The antibody Fv studied here covers a patch of strands and loops on a gp53-like domain-containing protein from Enterobacteriaceae. The patch combines exposed backbone, hydrophobic side chains and polar loop residues. All structures and binding effects described below come from computation, and none is measured.

Target sequence: MLIAGVKTEFYVQWGNATVRNSTGVITLPVAFPNKRLLVLANDITEAATSVVTFGINTDASKSSFTFFSAIGSSESNAGQFAWLAIGY

Starting Fv: VH: EVQLVESGGGLVKPGGSLRLSCAASGFTFRFYVMHWVRQAPGKGLEWVSSIYSSSSDIYYADSVKGRFTISRDNSGNSLFLQMNSLRVEDTAVYYCARGLITVIGDGTDYTIDNWGQGTLVTVSS VL: QSVLTQTPSASGTPGQRVTISCSGSRSSADFDFVYWFQQFPGAAPQLLIYRYDYRPSGVPARFSGSKSDTSASLAISGLRSEDEAHYYCAAYNEKIGQYVFGGGTKVTVL

Predicted structure:
């Protein structure tokens, strides 16, 4: 919990979303005071051969993130997914 | 510099067909929900159809279901509306519109943020 | 079928506050957010308010939105002659995948 030698509070935020599009913006419950460090997203599915994969935008937004979703190399609706965001 | 330019409107007889086009520029077209919204002369706005970025999710107003087909060409940055079995009550200005999707808490925002200029369709004997 | 009912008309003199209502059908709980569009004669609609009460960049602060249990309102404070237009509320019903517009409100500046 030290950033550059300073005691720093880390925030971990998570949720589920359902989006019928291959991209969208997820608004975080709480804006990170300083920086969004990491976002992970994972498909919520029982279909082993059609699992959606996620890319996360490179912007510096502290209050949101943009996802992109695909199956293999083809764009796909995100459908239902879980996400996790870490920052300080 | 989002731009949406509709074309393909005109005069057609009842029972006829028209194909509307919307050329999109200034944004990454394939990632946006696209809509057709129409406005009959002197009347309000009526949503017609929506197509999501994957083209797998398509929705129609009950008044046009089975007669109209929305489609998109993501490589050509174009949205289309094939209108068959046209009726006098389909007479309207047809607008192309861009949709955004933002999840906020347990709700989802489906803002329509940009509109084209419209193209007039007149269905008359 | 979802229906949005708007006040059909509203009027005021310059400087007055005008309020436009938009109420859903009995199934209005199907809508997460309400949007407002402004349309001048002969022009395409333009986004005025999104998510009940957010203004896009460039929309004057005299336009404000609000919500209650089953309805949304648009208020124009300090009415100006240039505010004379049609105003439409809209919402999206995620259960059926359909966008819905209200019937519109003509605002007249006296």
């Amino acid at each position: 919990m030290l950033i550059a030698g300073v005691k720093t509070e880390f925030y971990v935020q998570w949720g589920n979303a359902t989006v019928r599009n291959s991209t969208g913006v997820i608004t975080l419950p709480v804006a990170f005071p300083n920086k969004r460090l990491l976002v992970l997203a994972n498909d919520i599915t029982e279909a082993a051969t059609s699992v959606v994969t996620f890319g996360i935008n490179t912007d510096a937004s502290k209050s949101s993130f943009t996802f992109f979703s695909a199956i293999g190399s083809s764009e796909s609706n995100a459908g239902q997914f879980a996400w996790l965001a870490i920052g300080y | 510099e989002v731009q949406l330019v509709e074309s393909g409107g005109g005069l057609v007889k009842p029972g006829g067909s028209l194909r509307l086009s919307c050329a999109a520029s200034g944004f990454t077209f394939r990632f946006y929900v696209m809509h057709w919204v129409r406005q009959a002369p002197g009347k309000g706005l009526e949503w017609v159809s929506s197509i999501y970025s994957s083209s797998s999710d398509i929705y129609y107003a009950d008044s046009v279901k089975g007669r109209f087909t929305i489609s998109r060409d993501n490589s050509g940055n174009s949205l289309f509306l094939q209108m068959n079995s046209l009726r006098v009550e389909d007479t309207a200005v047809y607008y192309c519109a861009r949709g955004l999707i933002t999840v906020i808490g347990d709700g989802t925002d489906y803002t329509i943020d940009n509109w084209g200029q419209g193209t007039l369709v007149t269905v008359s004997s | 079928q979802s229906v949005l009912t708007q006040t059909p008309s509203a009027s005021g003199t310059p400087g007055q506050r005008v309020t436009i209502s938009c109420s859903g059908s009995r199934s209005s709980a199907d809508f997460d957010f309400v949007y407002w569009f402004q349309q001048f004669p002969g022009a395409a609609p333009q986004l005025l308010i999104y998510r009940y009460d957010y203004r896009p960049s460039g929309v004057p602060a005299r336009f404000s939105g609000s919500k209650s249990d089953t309805s949304a309102s648009l208020a124009i404070s300090g009415l100006r002659s240039e505010d004379e237009a049609h105003y439409y509320c809209a919402a999206y019903n995620e259960k059926i995948g359909q966008y819905v517009f209200g019937g519109g409100t003509k605002v007249t500046v006296l």

Numbering is sequential along each chain. Initially, heavy CDR-H3 pairs backbone to backbone with target Val25 and Thr27, CDR-H2 meets the target loop Arg20–Ser22 and Asn77, and CDR-H1 reaches target Thr23, Phe68 and Glu75. Light CDR-L3 contacts target Arg20. Each mutant is compared with the baseline, the best design so far.

With heavy p.Ile101Met + light p.Glu94Asp, computed binding goes down. In the baseline, heavy Ile101 rests against target Asn21 and pairs with the Val25 backbone, while light Glu94 forms a backbone hydrogen bond with target Arg20. The mutant cannot be placed reliably, so its contacts are unknown. Flexible methionine may brace the strand less well than β-branched isoleucine.

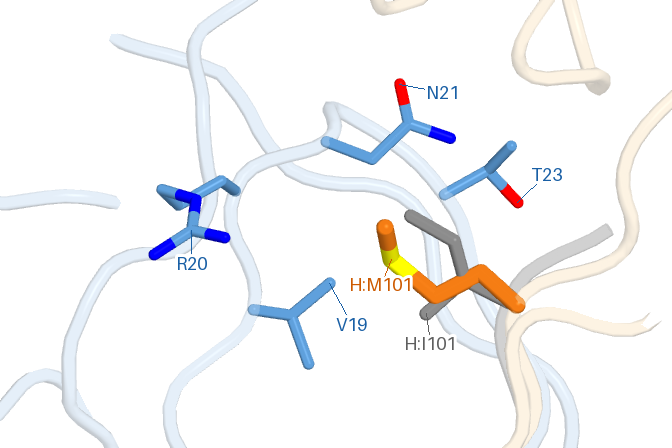
Heavy p.Ile101Met beside target Val19, Arg20 and Asn21, with the old side chain gray, the new one orange and target residues blue. In every panel, a dashed line is a polar contact in that particular model; the text follows the consensus of the predictions, so the two can differ.

Heavy p.Phe31Val + p.Ser53Val + p.Val103Leu is computed to be strongly unfavorable. Heavy Phe31 normally lies against target Thr23 and Phe68, heavy Ser53 hydrogen-bonds to target Asn21 and Ser22, and heavy Val103 sits on target Ile26. No dependable complex emerges. Losing a ring, losing a hydroxyl and enlarging the valine could each contribute.

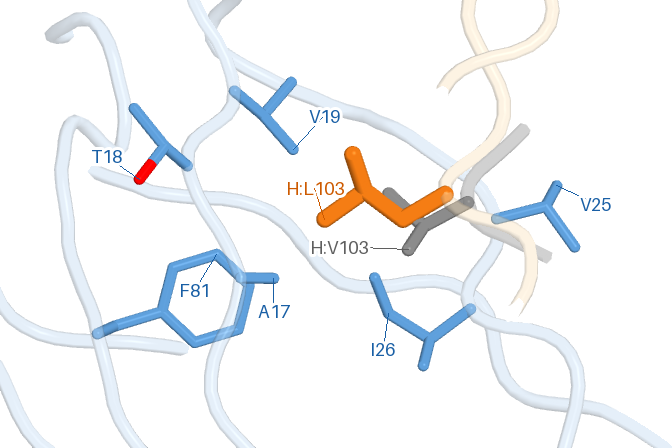
Heavy p.Val103Leu near target Ala17, Val19 and Ile26, overlaid on the baseline pose.

For heavy p.Ser53Ala + p.Thr102Ala + p.Val103Phe, computed binding drops sharply. Alanine removes the hydroxyl of heavy Ser53 and trims heavy Thr102, which leans on target Val25. Phenylalanine may crowd target Ile26, although the pose is too uncertain to show this.

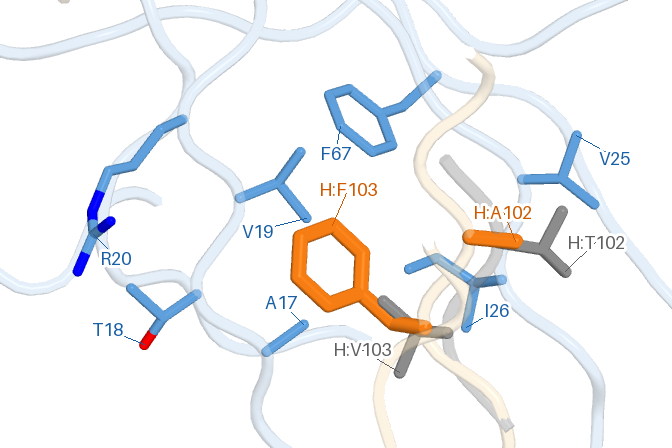
Heavy p.Val103Phe and p.Thr102Ala near target Val19, Val25 and Ile26, overlaid on the baseline pose.

Heavy p.Tyr52Leu + p.Ser54Gly + p.Val103Leu also sends computed binding far down. The mutant, whose placement is unresolved, gives up the heavy Tyr52 ring against target Arg20 and Asn21, and the side chain of heavy Ser54, a hydrogen-bond partner of target Asn77. Leucine recurs at heavy 103, again with other substitutions that obscure its effect.

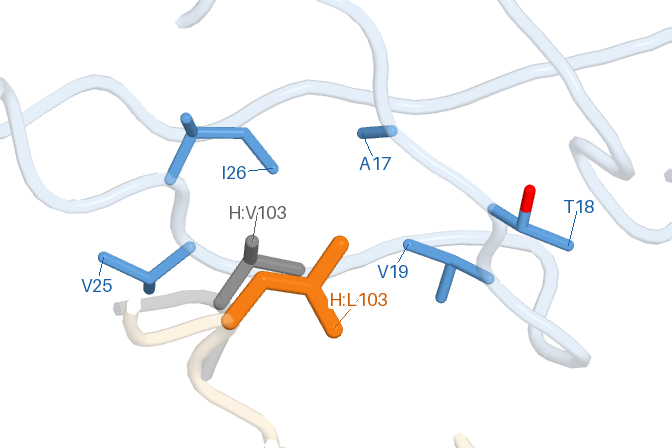
Heavy p.Val103Leu near target Ala17, Val25 and Ile26.

The pair heavy p.Tyr52Gln + p.Ile101Gln is computed to be highly unfavorable. Both original residues press against target Asn21. The new contacts are undetermined, but flexible amides probably offer this loop a poorer supporting surface than a ring and a branched hydrocarbon.

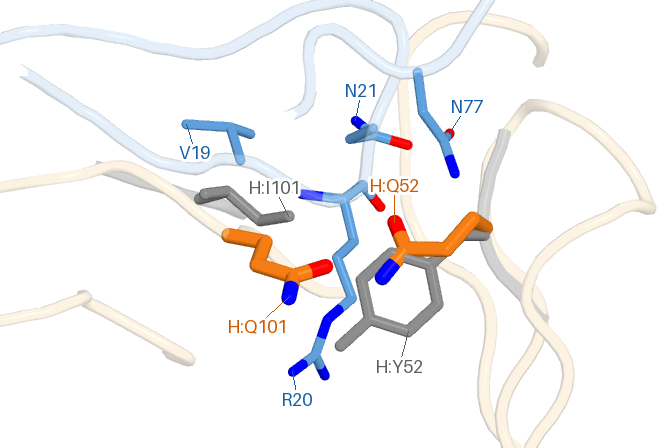
Heavy p.Ile101Gln and p.Tyr52Gln around target Arg20 and Asn21, overlaid on the baseline pose.

Computed binding for heavy p.Ser53Arg + p.Ile101Phe + p.Ile104Val goes down steeply. Two residues adjoining target Asn21 become much larger, and heavy Ile104, which covers target Thr27, loses a carbon. Crowding of the loop is plausible, though no trustworthy pose confirms it.

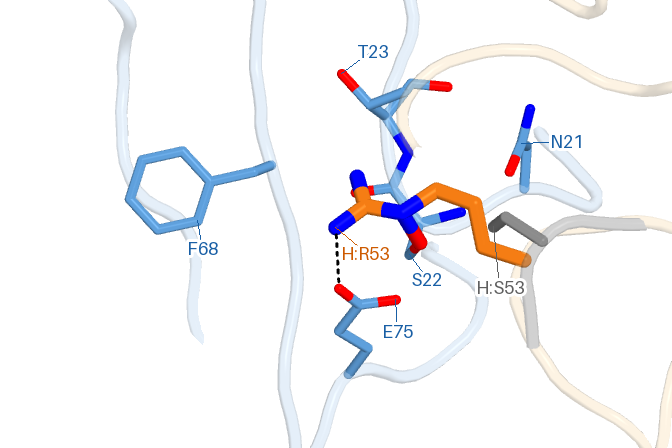
Heavy p.Ser53Arg near target Asn21, Ser22 and Glu75.

Heavy p.Ser54Tyr + p.Asp57Tyr leaves computed binding about level, and the baseline stands. Both original residues hydrogen-bond to target Asn77. Heavy Tyr54 trades that bond for packing along target Glu75, Ser76 and Asn77, while heavy Tyr57 keeps it and lies against target Arg20 and Asn77. This edge of the interface appears to have room for bulk, without a net gain here.

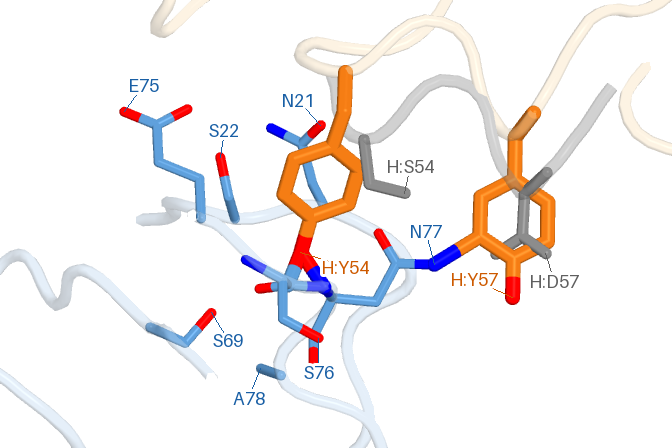
Heavy p.Ser54Tyr and p.Asp57Tyr beside target Glu75, Ser76 and Asn77.

With heavy p.Tyr32Arg + p.Val103Thr, computed binding falls a long way. Heavy Tyr32 has no persistent target contact, and the mutant has no settled pose. Threonine keeps the shape of heavy Val103 but would bring a hydroxyl toward hydrophobic target Ile26, a possible penalty that cannot be separated from the added charge.

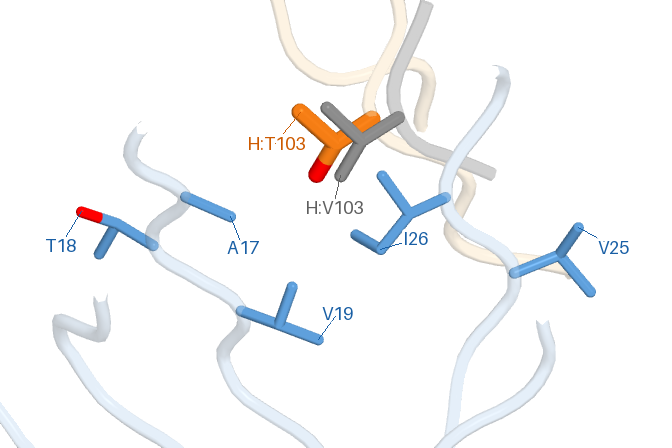
Heavy p.Val103Thr near target Ala17, Val19 and Ile26.

Heavy p.Phe31Tyr + p.Ser53Tyr is computed to be unfavorable. The first substitution adds a hydroxyl to the ring facing target Phe68. The second carries a hydroxyl much farther from the backbone, probably beyond the spot where serine bonds to target Asn21 and Ser22. The resulting arrangement is uncertain.

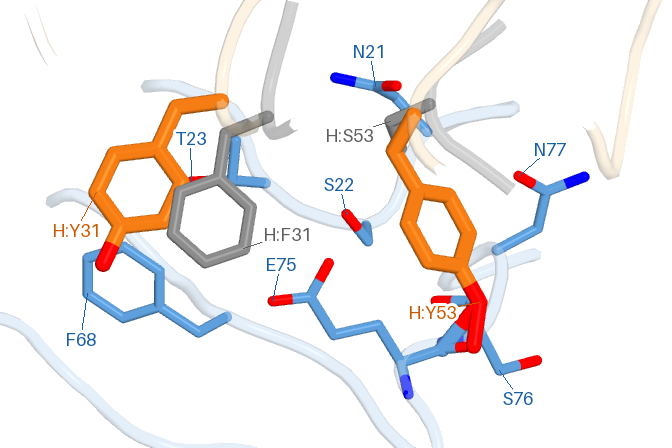
Heavy p.Ser53Tyr and p.Phe31Tyr near target Asn21, Ser22 and Phe68.

Heavy p.Tyr52Arg + p.Ile101Met + p.Ile104Leu produces a large fall in computed binding. No reliable contacts are available, but arginine would put a positive charge beside target Arg20. Both CDR-H3 substitutions also remove β-branching, which generally favors an extended backbone.

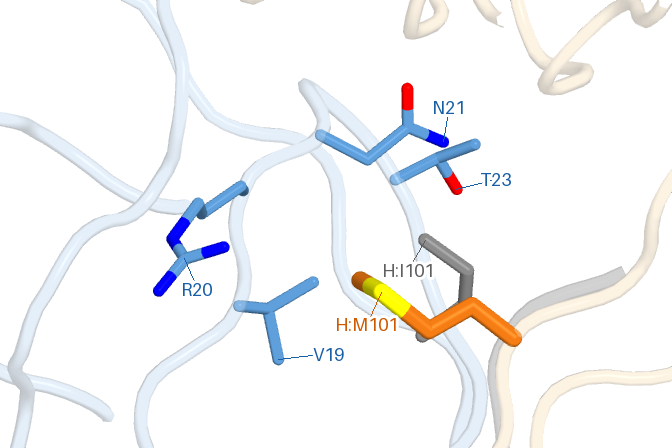
Heavy p.Ile101Met near target Val19 and Asn21, overlaid on the baseline pose.

The combination heavy p.Ser53Tyr + p.Ile101Gly is computed to be very unfavorable, with the complex poorly defined. Glycine removes the side chain supporting target Asn21 and may loosen the pairing with target Val25. Since the earlier heavy Tyr53 mutant loses less, glycine plausibly adds to the cost.

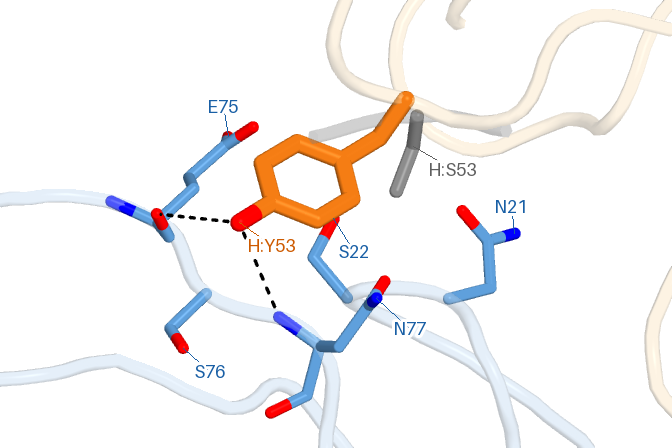
Heavy p.Ser53Tyr near target Asn21, Ser22 and Asn77.

For heavy p.Val33Trp + light p.Tyr92Trp, computed binding goes down substantially. Heavy Val33 only grazes target Asn21, and light Tyr92 makes no lasting contact, so lost contacts do not explain the result. The mutant's pose is unclear, and the large indoles may displace neighboring antibody loops.

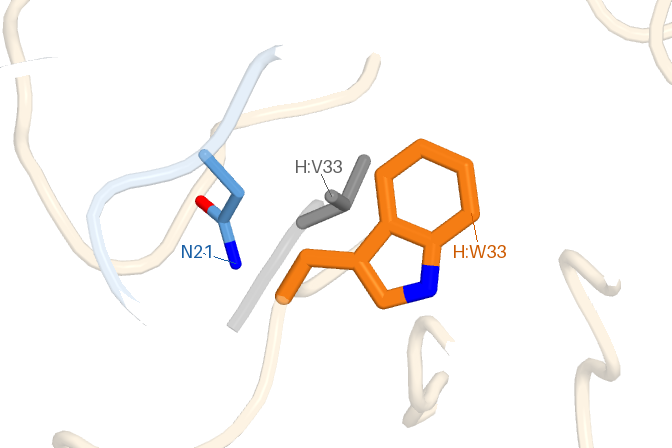
Heavy p.Val33Trp beside target Asn21.

Heavy p.Ser53His + p.Ile104Tyr lowers computed binding. Rings replace the serine bonded to target Asn21 and Ser22 and the isoleucine over target Thr27, and placement becomes doubtful. Histidine can form hydrogen bonds, but probably not at serine's short reach.

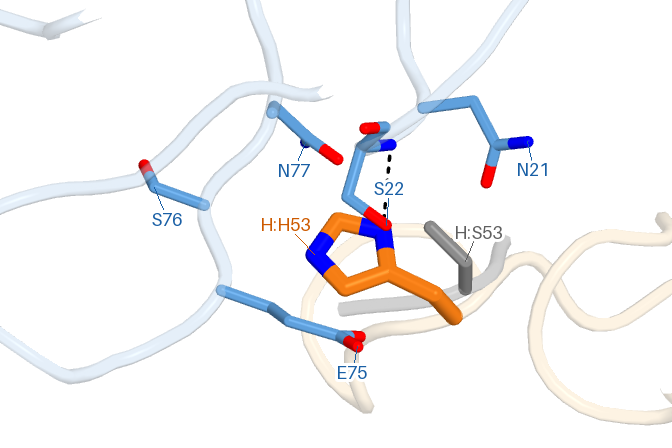
Heavy p.Ser53His near target Asn21 and Ser22.

Heavy p.Arg30Thr + p.Val103Pro is computed to be severely unfavorable. Threonine cannot reproduce the salt bridge from heavy Arg30 to target Glu75. Proline lacks the backbone NH with which heavy Val103 can pair along target Val25–Thr27. Either loss could matter, and the model offers no credible pose to distinguish them.

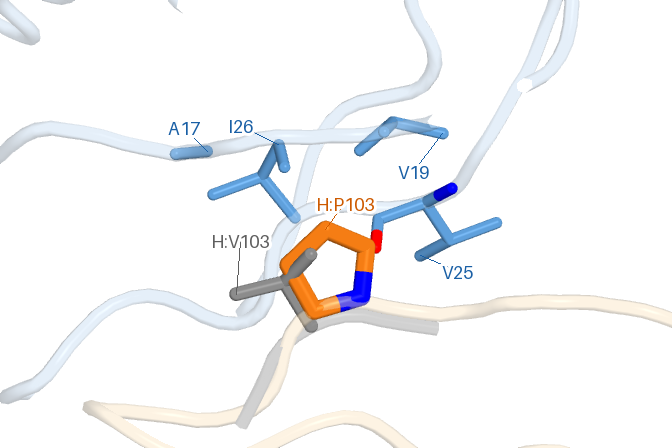
Heavy p.Val103Pro near target Val25 and Ile26, overlaid on the baseline pose.

With heavy p.Thr102Ile + light p.Tyr92Phe, computed binding goes up greatly, and both substitutions enter the baseline. The new residues explain little directly: heavy Ile102 merely brushes target Val25 and Thr27, where threonine packed against Val25, and light Phe92 skims target Arg20. Elsewhere, heavy Phe31 gains contact with target Ser22 and a backbone pairing with Thr23, against which heavy Tyr32 also settles. Heavy Tyr52 loses its packing on target Asn21, heavy Ser53 its backbone bond to that residue, and heavy Ser54 its bond to target Asn77. The gain may reflect a reseating of the loops, and neither substitution can be credited alone.

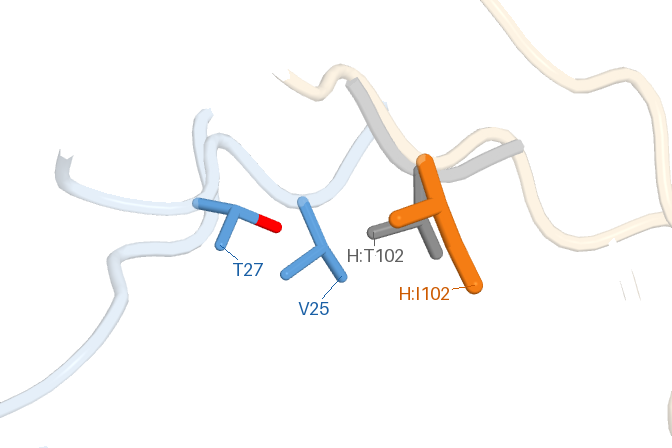
Heavy p.Thr102Ile beside target Val25 and Thr27.

Against this baseline, heavy p.Ser54Val + heavy p.Ile104Val + light p.Tyr99Met is computed to be unfavorable. Heavy Val54 gains contact with target Ser76, but the shorter heavy Val104 scarcely reaches target Thr27, and light 99 still has no steady contact. Heavy Ser53 regains its backbone bond to target Asn21, and heavy Tyr59 meets target Arg20. Heavy Phe31 loses its recent gains, and heavy Arg30 its packing on target Glu75. Thinner coverage of target Thr27 may contribute to the decline.

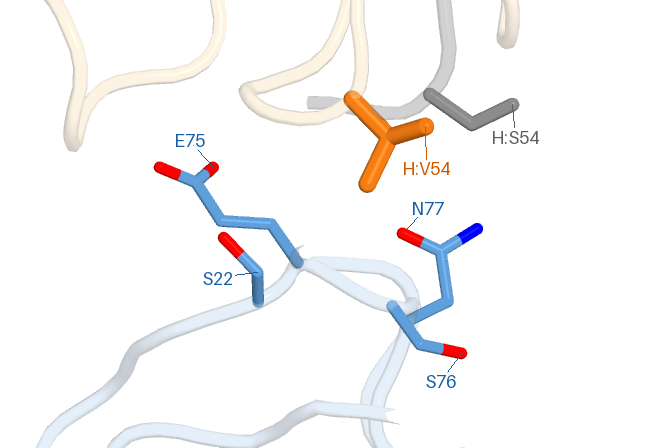
Heavy p.Ser54Val near target Glu75, Ser76 and Asn77.

Heavy p.Tyr52Lys + light p.Phe92His drives computed binding sharply down. Both original rings adjoin target Arg20, and the mutant has no convincing placement. Lysine could repel the arginine, but neutral replacements of heavy Tyr52 also accompany large losses, making the missing ring the more general explanation.

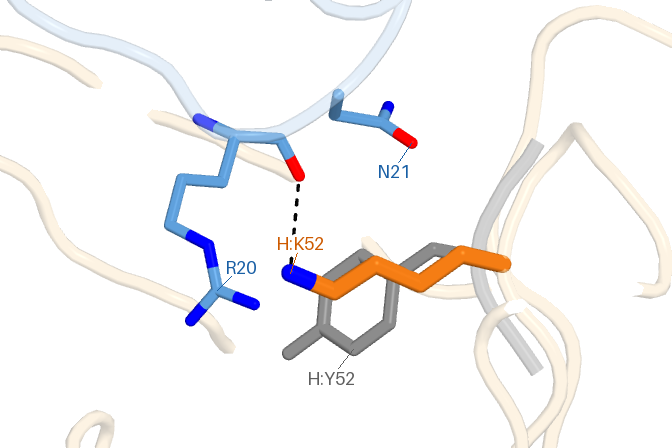
Heavy p.Tyr52Lys beside target Arg20 and Asn21, with both target side chains drawn.

Heavy p.Ser53Thr + heavy p.Ser54Val + light p.Gly97Leu is computed to be favorable, and all three substitutions are carried forward. Heavy Thr53 keeps serine's hydrogen bonds to target Ser22 and adds both bonding and packing with Asn21, consistent with a short hydroxyl side chain bearing an extra methyl. Heavy Val54 nestles against target Glu75 and Ser76, and light Leu97 lies along target Arg20, which glycine hardly reached. Heavy Tyr52 returns to target Asn21 and light Lys95 gains a backbone bond with target Arg20, while heavy Arg30 and Phe31 shed some contacts. Individual effects remain unseparated, and heavy Val54 also occurs in a losing mutant.

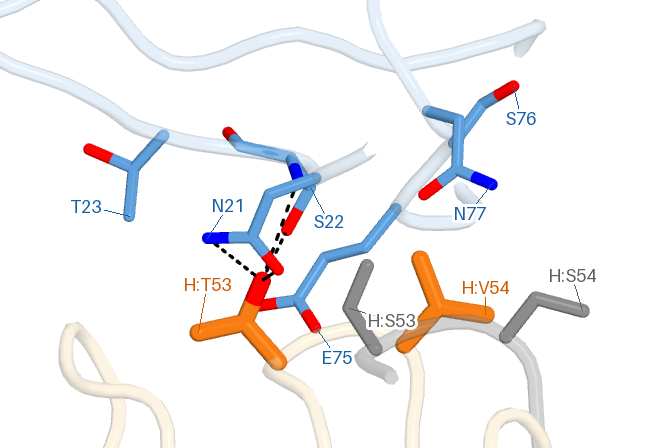
Heavy p.Ser53Thr and p.Ser54Val near target Asn21, Ser22, Glu75 and Ser76.

The best design overall carries heavy p.Ser53Thr + p.Ser54Val + p.Thr102Ile and light p.Tyr92Phe + p.Gly97Leu. Its computed binding is far above that of the starting Fv, with moderate confidence in the modelled interface.

Final Fv: VH: EVQLVESGGGLVKPGGSLRLSCAASGFTFRFYVMHWVRQAPGKGLEWVSSIYTVSSDIYYADSVKGRFTISRDNSGNSLFLQMNSLRVEDTAVYYCARGLIIVIGDGTDYTIDNWGQGTLVTVSS VL: QSVLTQTPSASGTPGQRVTISCSGSRSSADFDFVYWFQQFPGAAPQLLIYRYDYRPSGVPARFSGSKSDTSASLAISGLRSEDEAHYYCAAFNEKILQYVFGGGTKVTVL

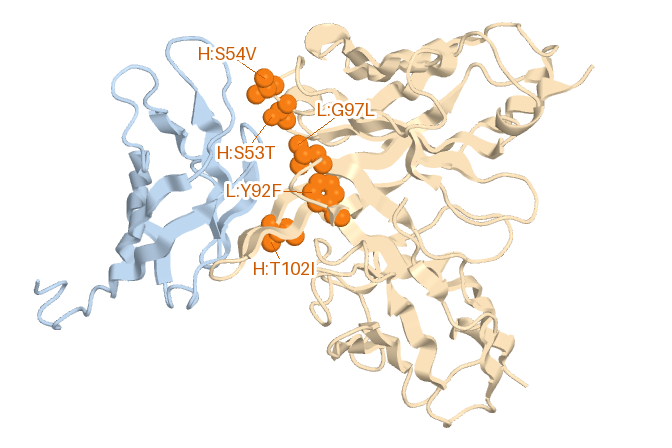
The final complex, with the target pale blue, the Fv pale orange and side chains that differ from the start as orange spheres.

The predictions favor a β-branched, hydrophobic CDR-H3 that pairs with the backbone of target Val25 and Thr27. Heavy Ile101 rests on target Val19 and Asn21, heavy Val103 on Ala17 and Ile26, and heavy Ile104 on Thr27, with isoleucine also at heavy 102. The target Arg20–Ser22 loop is best matched by the heavy Tyr52 ring, a short hydroxyl side chain at heavy 53, and light Leu97 beside Arg20, with phenylalanine at light 92. The favored design also retains heavy Phe31 on target Phe68, the heavy Arg30 salt bridge to target Glu75 and the heavy Asp57 bond to target Asn77, while heavy 54 accommodates larger side chains.

The predictions argue against bulky or hydroxyl-free residues at heavy 53, loss of the ring at heavy 52, and the tested replacements at heavy 101, 103 and 104, with glycine and proline especially suspect in the paired strand. Every mutant combines substitutions, so these preferences are inferred from recurring patterns.